# Fitting a minibinder to a helical site on an integrase domain-containing protein

This site asks a binder to cover a small nonpolar patch while accommodating the charged groups around it. A phenylalanine, an isoleucine and a glycine lie among arginines, glutamates and other polar residues, which are costly to take out of water unless they find new partners. The target is an integrase catalytic domain-containing protein from Bacilli, possibly just one domain of it, and the binder is a helical minibinder of 93 residues. All structures and binding outcomes here are computed predictions, with nothing measured in an experiment.

Target sequence: MIHYRKILELHDEGISFRGISASTGNSRQKVTEIIGLAERKGLVCPLEEEMTDKWIEEFLFPEKSLEGSGRQPLDFDYIHKELAKPNVTLSLLHHEYEAACRANQKIPYSYRSFLRHYSRYDYLLFSNRSQWMA

Starting binder: MSELEEIIDKMADLYIKLVKAETGREEIEAMSKLAEVNEDYAALVGKPLDLFPPLYEIMGREDELNKGSEEEQRKRYKEFISKLVDQHIKENQ

Each candidate is made by mutating the template, meaning the best binder so far.

## Helix 3 and the start of helix 2

The Phe52 to Tyr candidate shows improved predicted binding. On binder helix 3, the ring still lies against target Phe17, Ile35, Gly36 and Glu39 but leaves Thr32, while binder Glu62 loses its salt bridge to target Arg28. A hydroxyl may suit the polar rim of this patch, though the contacts do not explain the gain. Tyr52 enters the template.

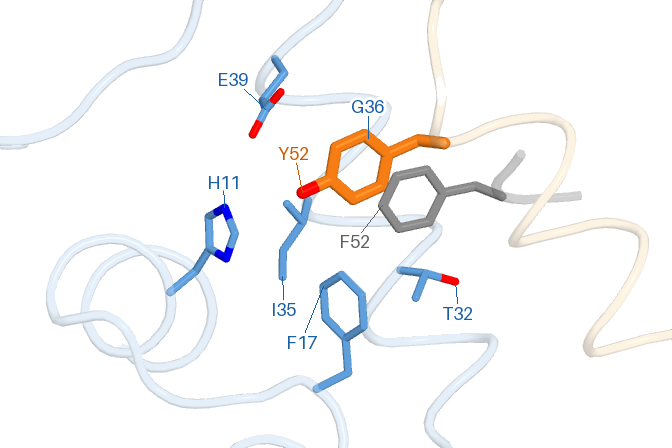
Phe52 to Tyr, with the old side chain gray, the new one orange, and target residues including Phe17, Ile35 and Glu39 blue. The close-ups each come from a single predicted structure, whose polar contacts are dashed; the text follows the consensus of the predictions, so the two can differ.

By the model's reckoning, Ala21 to Met with Met59 to Leu makes a weaker binder than the template. Binder loop position 21 keeps its backbone hydrogen bond to target Arg18. On helix 3, Leu59 still meets target Arg28 and Gln29 but misses Thr32. Leucine's shorter reach may be the cost, although the mutations are not separated. Neither is kept.

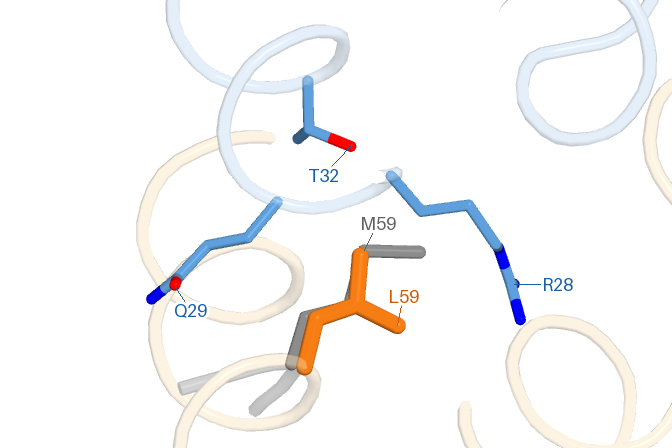
Met59 to Leu beside target Arg28, Gln29 and Thr32.

Introduce Glu27 to Trp and Gly60 to Phe, and the result is a steep decline in predicted binding, with no reliable placement of the binder. In the template, Glu27 on helix 2 hydrogen bonds to the backbone of target Phe17 and Arg18, and an indole cannot accept such bonds as a carboxylate does. Binder Gly60 only grazes target Gln29, so a ring there may add crowding.

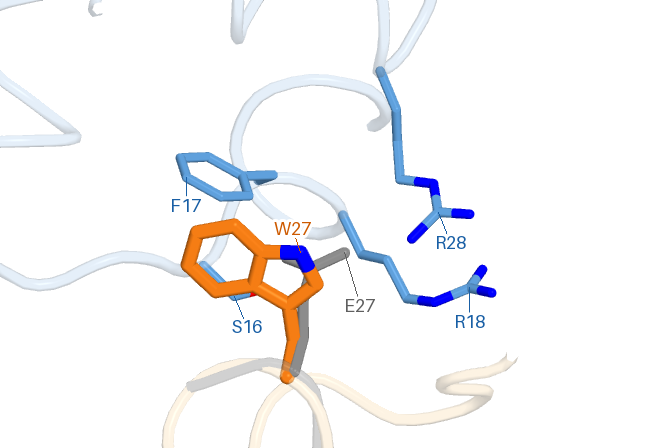
Glu27 to Trp, overlaid on the template's pose, with target Ser16, Phe17, Arg18 and Arg28.

If the binder takes Pro53 to Glu and Met59 to Gln, its complex is expected to form more readily. Where the proline hardly reaches target Arg40, Glu53 makes a salt bridge. Gln59 stays against target Arg28 and Gln29, and its amide offers target Thr32 a hydrogen bond in place of simple packing. Elsewhere, binder Glu27 trades target Arg18 for Ser16, and binder Tyr52 regains target Thr32. Either new polar pairing could explain the gain, and both mutations join the template.

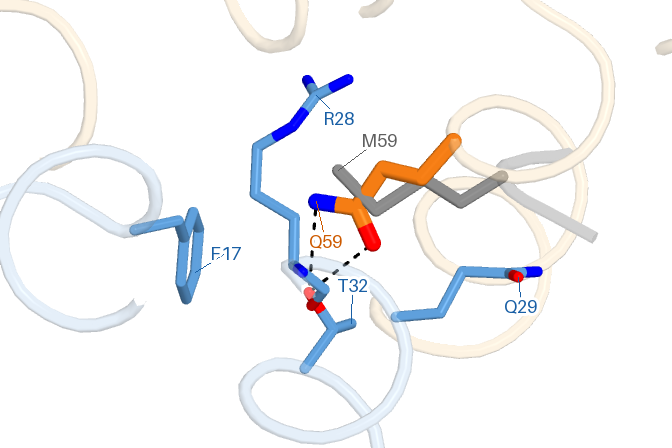
Met59 to Gln among target Phe17, Arg28, Gln29 and Thr32.

With Lys20 to Leu and Tyr56 to Gln, the modelled interaction is greatly weakened. On helix 1, position 20 gives up a marginal contact with target Arg18. Gln56 retains the tyrosine's backbone hydrogen bond to target Gln29 and its packing against Gln29 and Glu33. Binder Val19 loses its bond to target Arg18, and binder Tyr52 slips off target Thr32, but these changes seem small for such a drop. The broad ring at 56 may matter.

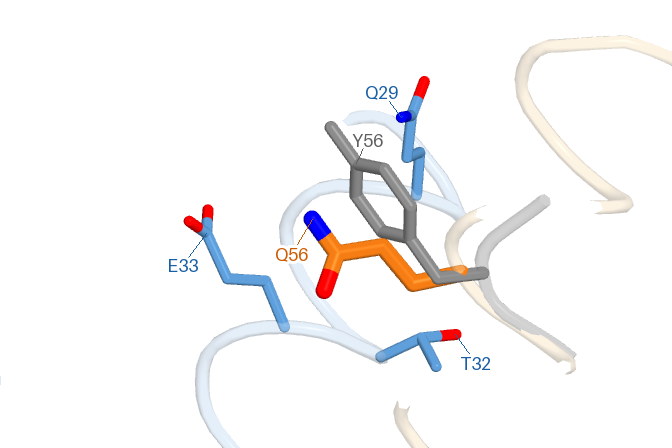
Tyr56 to Gln beside target Gln29, Thr32 and Glu33.

The candidate with Leu18 to Val, Gly24 to Asp, Glu27 to Ala and Asp50 to Glu shows sharply reduced predicted binding and no dependable docking. Alanine cannot make the side-chain hydrogen bond to the target's Phe17 backbone, while Asp24 adds bulk and charge where glycine skims the target loop from Gly14 to Ser16. The salt bridge from binder Asp50 to target Arg40 may also suffer, so the cause is unresolved.

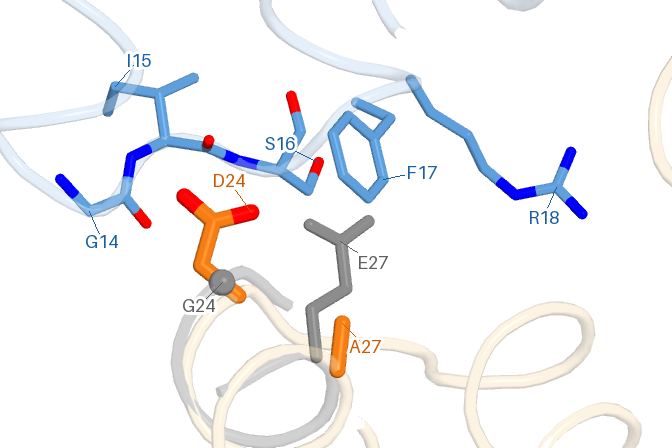
Gly24 to Asp and Glu27 to Ala, overlaid on the template's pose, with target Gly14 through Arg18.

As the model judges it, Val19 to Ala, Glu27 to Ser, Tyr52 to Leu and Tyr56 to Met together make a far weaker binder, whose position is uncertain. Serine is probably too short to reach the target's Phe17 backbone, and helix 3 loses the rings that cover target Gly36 and Glu33. Several supports appear to go at once.

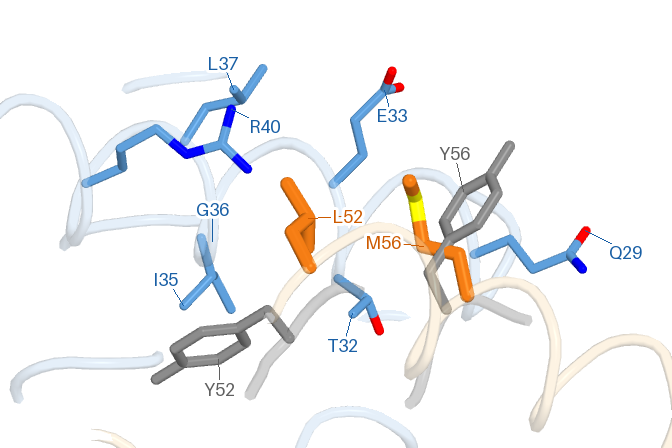
Tyr52 to Leu and Tyr56 to Met near target Gln29, Thr32, Glu33 and Gly36.

Introduce Tyr52 to His and Leu55 to Phe, and there is little shift in predicted binding. His52 stays over target Gly36 and hydrogen bonds to Glu39, exchanging Thr32 and Ile35 for Phe17. Phe55 keeps leucine's contacts with target Phe17 and Thr32 and adds Arg28. The salt bridge from binder Glu62 to that arginine, present again in the template, is lost. Gains and losses plausibly cancel, and the template stands.

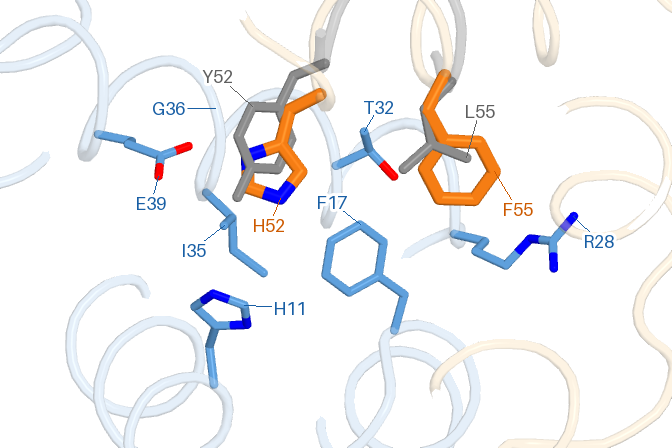
Tyr52 to His and Leu55 to Phe with target Phe17, Arg28, Thr32 and Glu39.

If the binder undergoes Glu27 to Gln and Gln59 to Met, its complex is predicted to form less readily. Gln27 reproduces glutamate's packing against target Ser16 and Phe17 and its bond to the Phe17 backbone. Met59 adds contact with target Phe17 but gives up the hydrogen bond to Thr32, which binder Tyr52 also stops touching. That lost bond is the likelier cause, though it is not isolated. Both mutations are set aside.

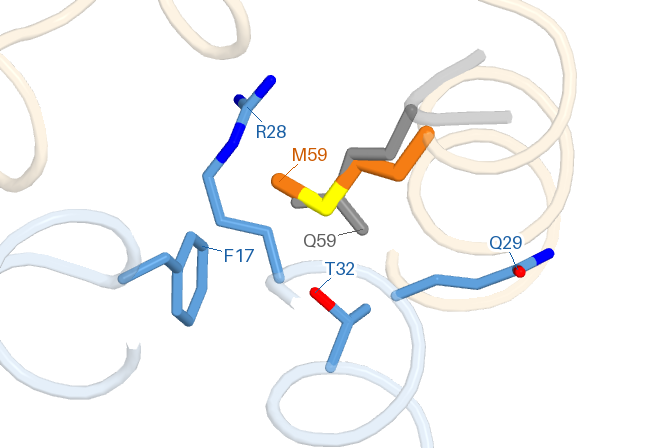
Gln59 to Met among target Phe17, Arg28, Gln29 and Thr32.

With Glu27 to Ala alone, the computed interaction is severely weakened, and the binder finds no convincing position. A methyl group offers little surface to target Ser16 and Phe17 and no hydrogen bond acceptor to their backbone. This single mutation suggests that position 27 anchors helix 2 to the target.

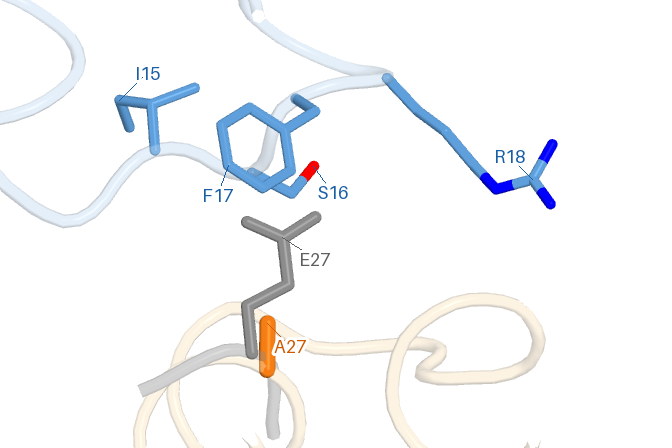
Glu27 to Ala, overlaid on the template's pose, with target Ile15 through Arg18.

The candidate with Glu22 to Asn, Glu27 to Tyr, Leu55 to Val and Tyr56 to Phe shows much poorer predicted binding, without a trustworthy complex. Replacing the apparent anchor at 27 with a ring could be enough. The shorter Val55 may also fall short of target Phe17 and Thr32, and valine generally suits a helix less well than leucine.

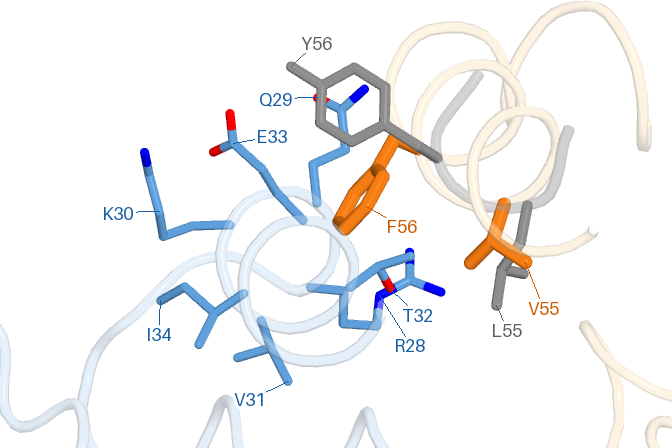
Tyr56 to Phe and Leu55 to Val, overlaid on the template's pose, with target Arg28 through Ile34.

By the model's estimate, Leu18 to Phe, Thr23 to Leu, Leu55 to Asn and Tyr56 to His give a far weaker binder. Its placement is unresolved even with binder Glu27 intact. Positions 18 and 23 only brush the target in the template, so suspicion falls on helix 3, where Asn55 would present a polar amide to target Phe17, and His56 a smaller ring to target Gln29 and Glu33.

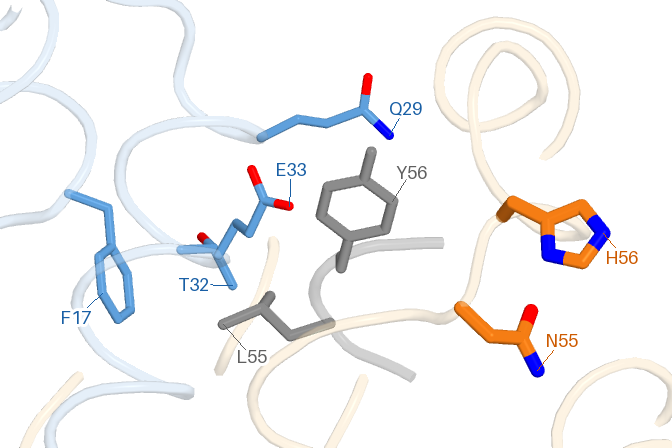
Tyr56 to His and Leu55 to Asn, overlaid on the template's pose, with target Phe17, Gln29, Thr32 and Glu33.

## The polar rim and the loop after helix 1

Introduce Glu53 to Met and Glu62 to Asp, and predicted binding stays about level. The shorter Asp62 still pairs with target Arg28. Target Arg40 loses its salt bridges to binder positions 53 and 50, while binder Tyr52 gains a hydrogen bond to target Glu39. Either that bond compensates or those bridges contribute little. The template is unchanged.

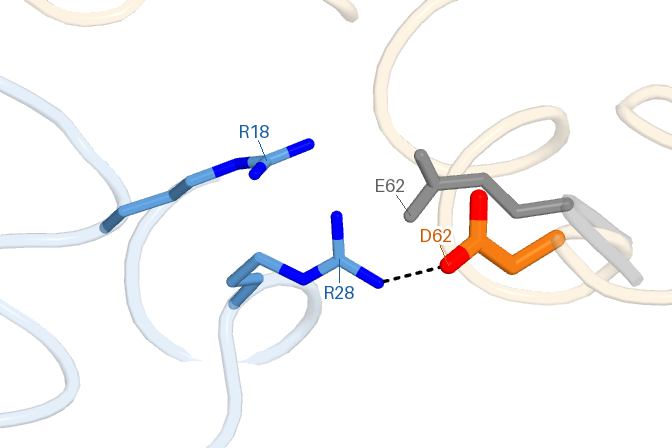
Glu62 to Asp with target Arg18 and Arg28.

If the binder takes Leu18 to Met and Tyr56 to Phe, its complex is expected to form far less readily. Met18 loses leucine's faint contact with target Phe17, while Phe56 keeps tyrosine's contacts with target Gln29 and Glu33. The contacts do not account for so large a loss. The missing hydroxyl or altered packing of helix 1 could be responsible.

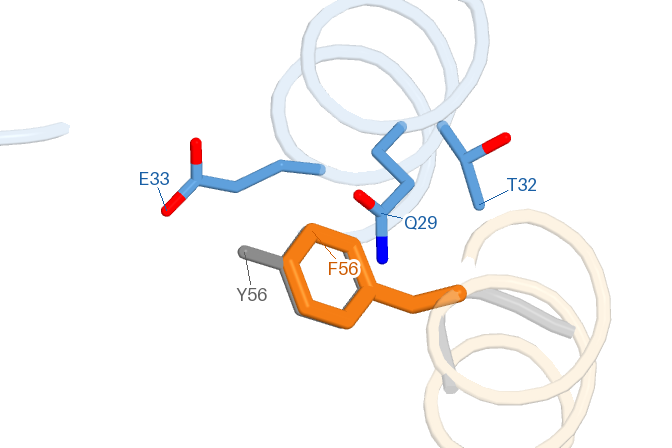
Tyr56 to Phe beside target Gln29, Thr32 and Glu33.

In the Ala21 to Asn candidate, the modelled interaction is weakened. Both residues only graze target Arg18, so the contacts offer no explanation. Since the candidate carrying Met21 also loses ground, this binder loop may prefer a small side chain.

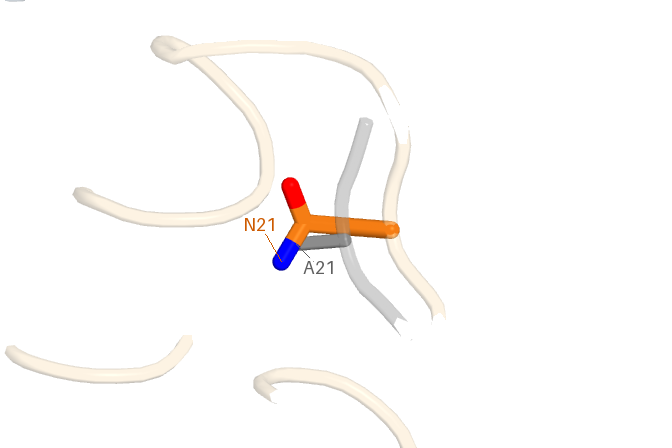
Ala21 to Asn, with no target residue near enough to draw.

The Ile28 to Phe candidate shows essentially unchanged predicted binding. Neither side chain makes lasting contact with the target from this helix 2 position, which probably explains why the extra bulk is tolerated. The template keeps Ile28.

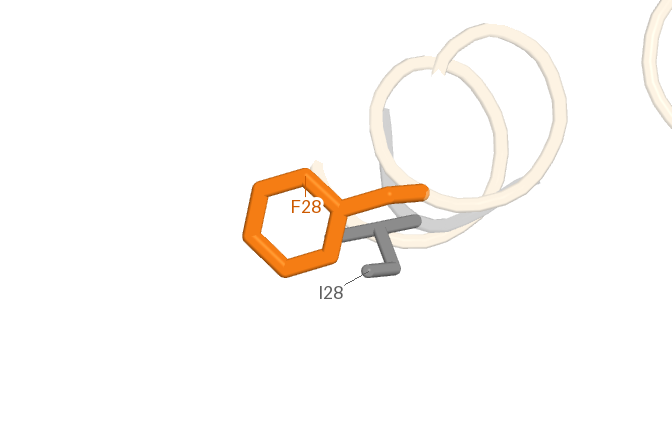
Ile28 to Phe, with no target residue within drawing range.

By the model's reckoning, Glu22 to Asp with Glu62 to Arg makes a weaker binder. In the loop, Asp22 gains a salt bridge to target Arg18, although binder Val19 loses its backbone bond there. Arg62 replaces an attraction to target Arg28 with a positive charge right beside it, and this repulsion probably outweighs the new bridge.

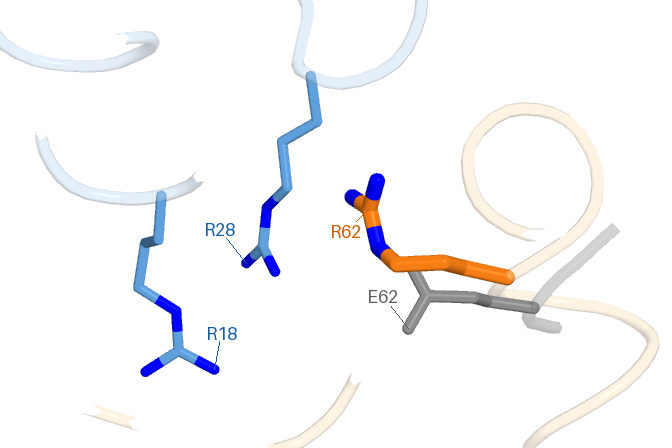
Glu62 to Arg with target Arg18 and Arg28.

## The contact face and the positions beyond it

Introduce Glu6 to Lys, Met11 to Glu, Tyr52 to Phe and Gln59 to Tyr, and what follows is a large decline in predicted binding. The binder shifts, and its Asp50 parts from target Arg40. Phe52 and Tyr59 both lose target Thr32, including the hydrogen bond from position 59. Binder positions 6 and 11 make no lasting target contact, but their altered charges could disturb helix 1. No single cause can be assigned.

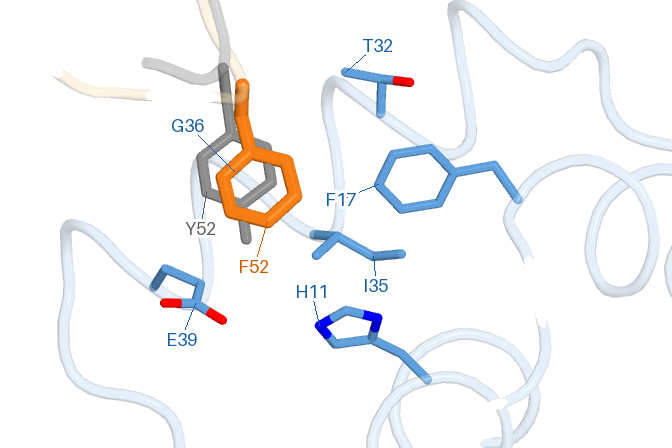
Tyr52 to Phe with target Phe17, Thr32, Ile35, Gly36 and Glu39.

If the binder undergoes Glu27 to Gln, Ile28 to Phe, Ala35 to Ser and Asn66 to Asp, its complex is predicted to form more readily. Gln27 preserves the packing against target Ser16 and Phe17 and the bond to the Phe17 backbone, so a neutral amide appears sufficient. The other mutated residues make no persistent target contact, but binder Glu22 gains a backbone hydrogen bond to target Ser16. The benefit may be indirect and cannot be credited to one mutation. All four are kept.

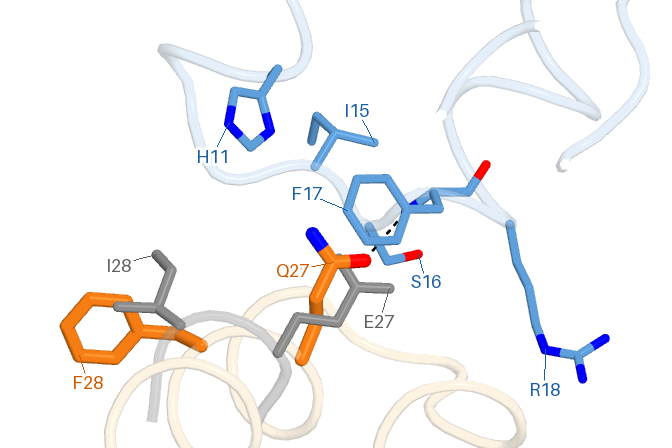
Glu27 to Gln and Ile28 to Phe near target Ser16, Phe17 and Arg18.

## The whole interface

This last candidate is the best overall, with far better predicted binding than the starting binder and a confidently modelled interface. Its new residues are Gln27, Phe28, Ser35, Tyr52, Glu53, Gln59 and Asp66.

Final binder: MSELEEIIDKMADLYIKLVKAETGREQFEAMSKLSEVNEDYAALVGKPLDLYEPLYEIQGREDELDKGSEEEQRKRYKEFISKLVDQHIKENQ

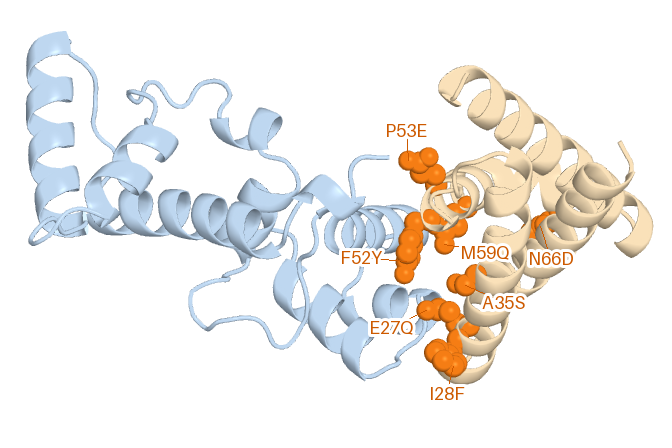
The final complex, with the target pale blue, the binder pale orange and side chains that differ from the start as orange spheres.

The predictions favor a binder that holds the target's backbone around Ser16, Phe17 and Arg18 while laying helix 3 along the stretch from Arg28 to Arg40. Binder position 27 needs Glu or Gln to hydrogen bond to the backbone of target Phe17. Alanine there is enough to undo the modelled complex, and candidates carrying Ser, Tyr or Trp alongside other mutations fare as badly. Binder Val19, Ala21 and Glu22 add backbone hydrogen bonds, with alanine preferred at 21.

On helix 3, the predictions favor Tyr over Phe at 52, covering target Phe17, Ile35 and Gly36 with a polar tip near Glu39. Position 55 suits a sizeable nonpolar residue such as Leu, and His52 paired with Phe55 does about as well as Tyr52 with Leu55. Gln at 59 offers a hydrogen bond to target Thr32, and an acid at 62 complements target Arg28, whereas the acid at 53 appears replaceable. Binder Tyr56 and Leu18 are safest kept, since every candidate altering either is predicted to bind far more weakly, although neither is mutated alone. The changes to avoid are a short or aromatic residue at 27, a smaller or polar one at 55, and a positive charge facing target Arg28.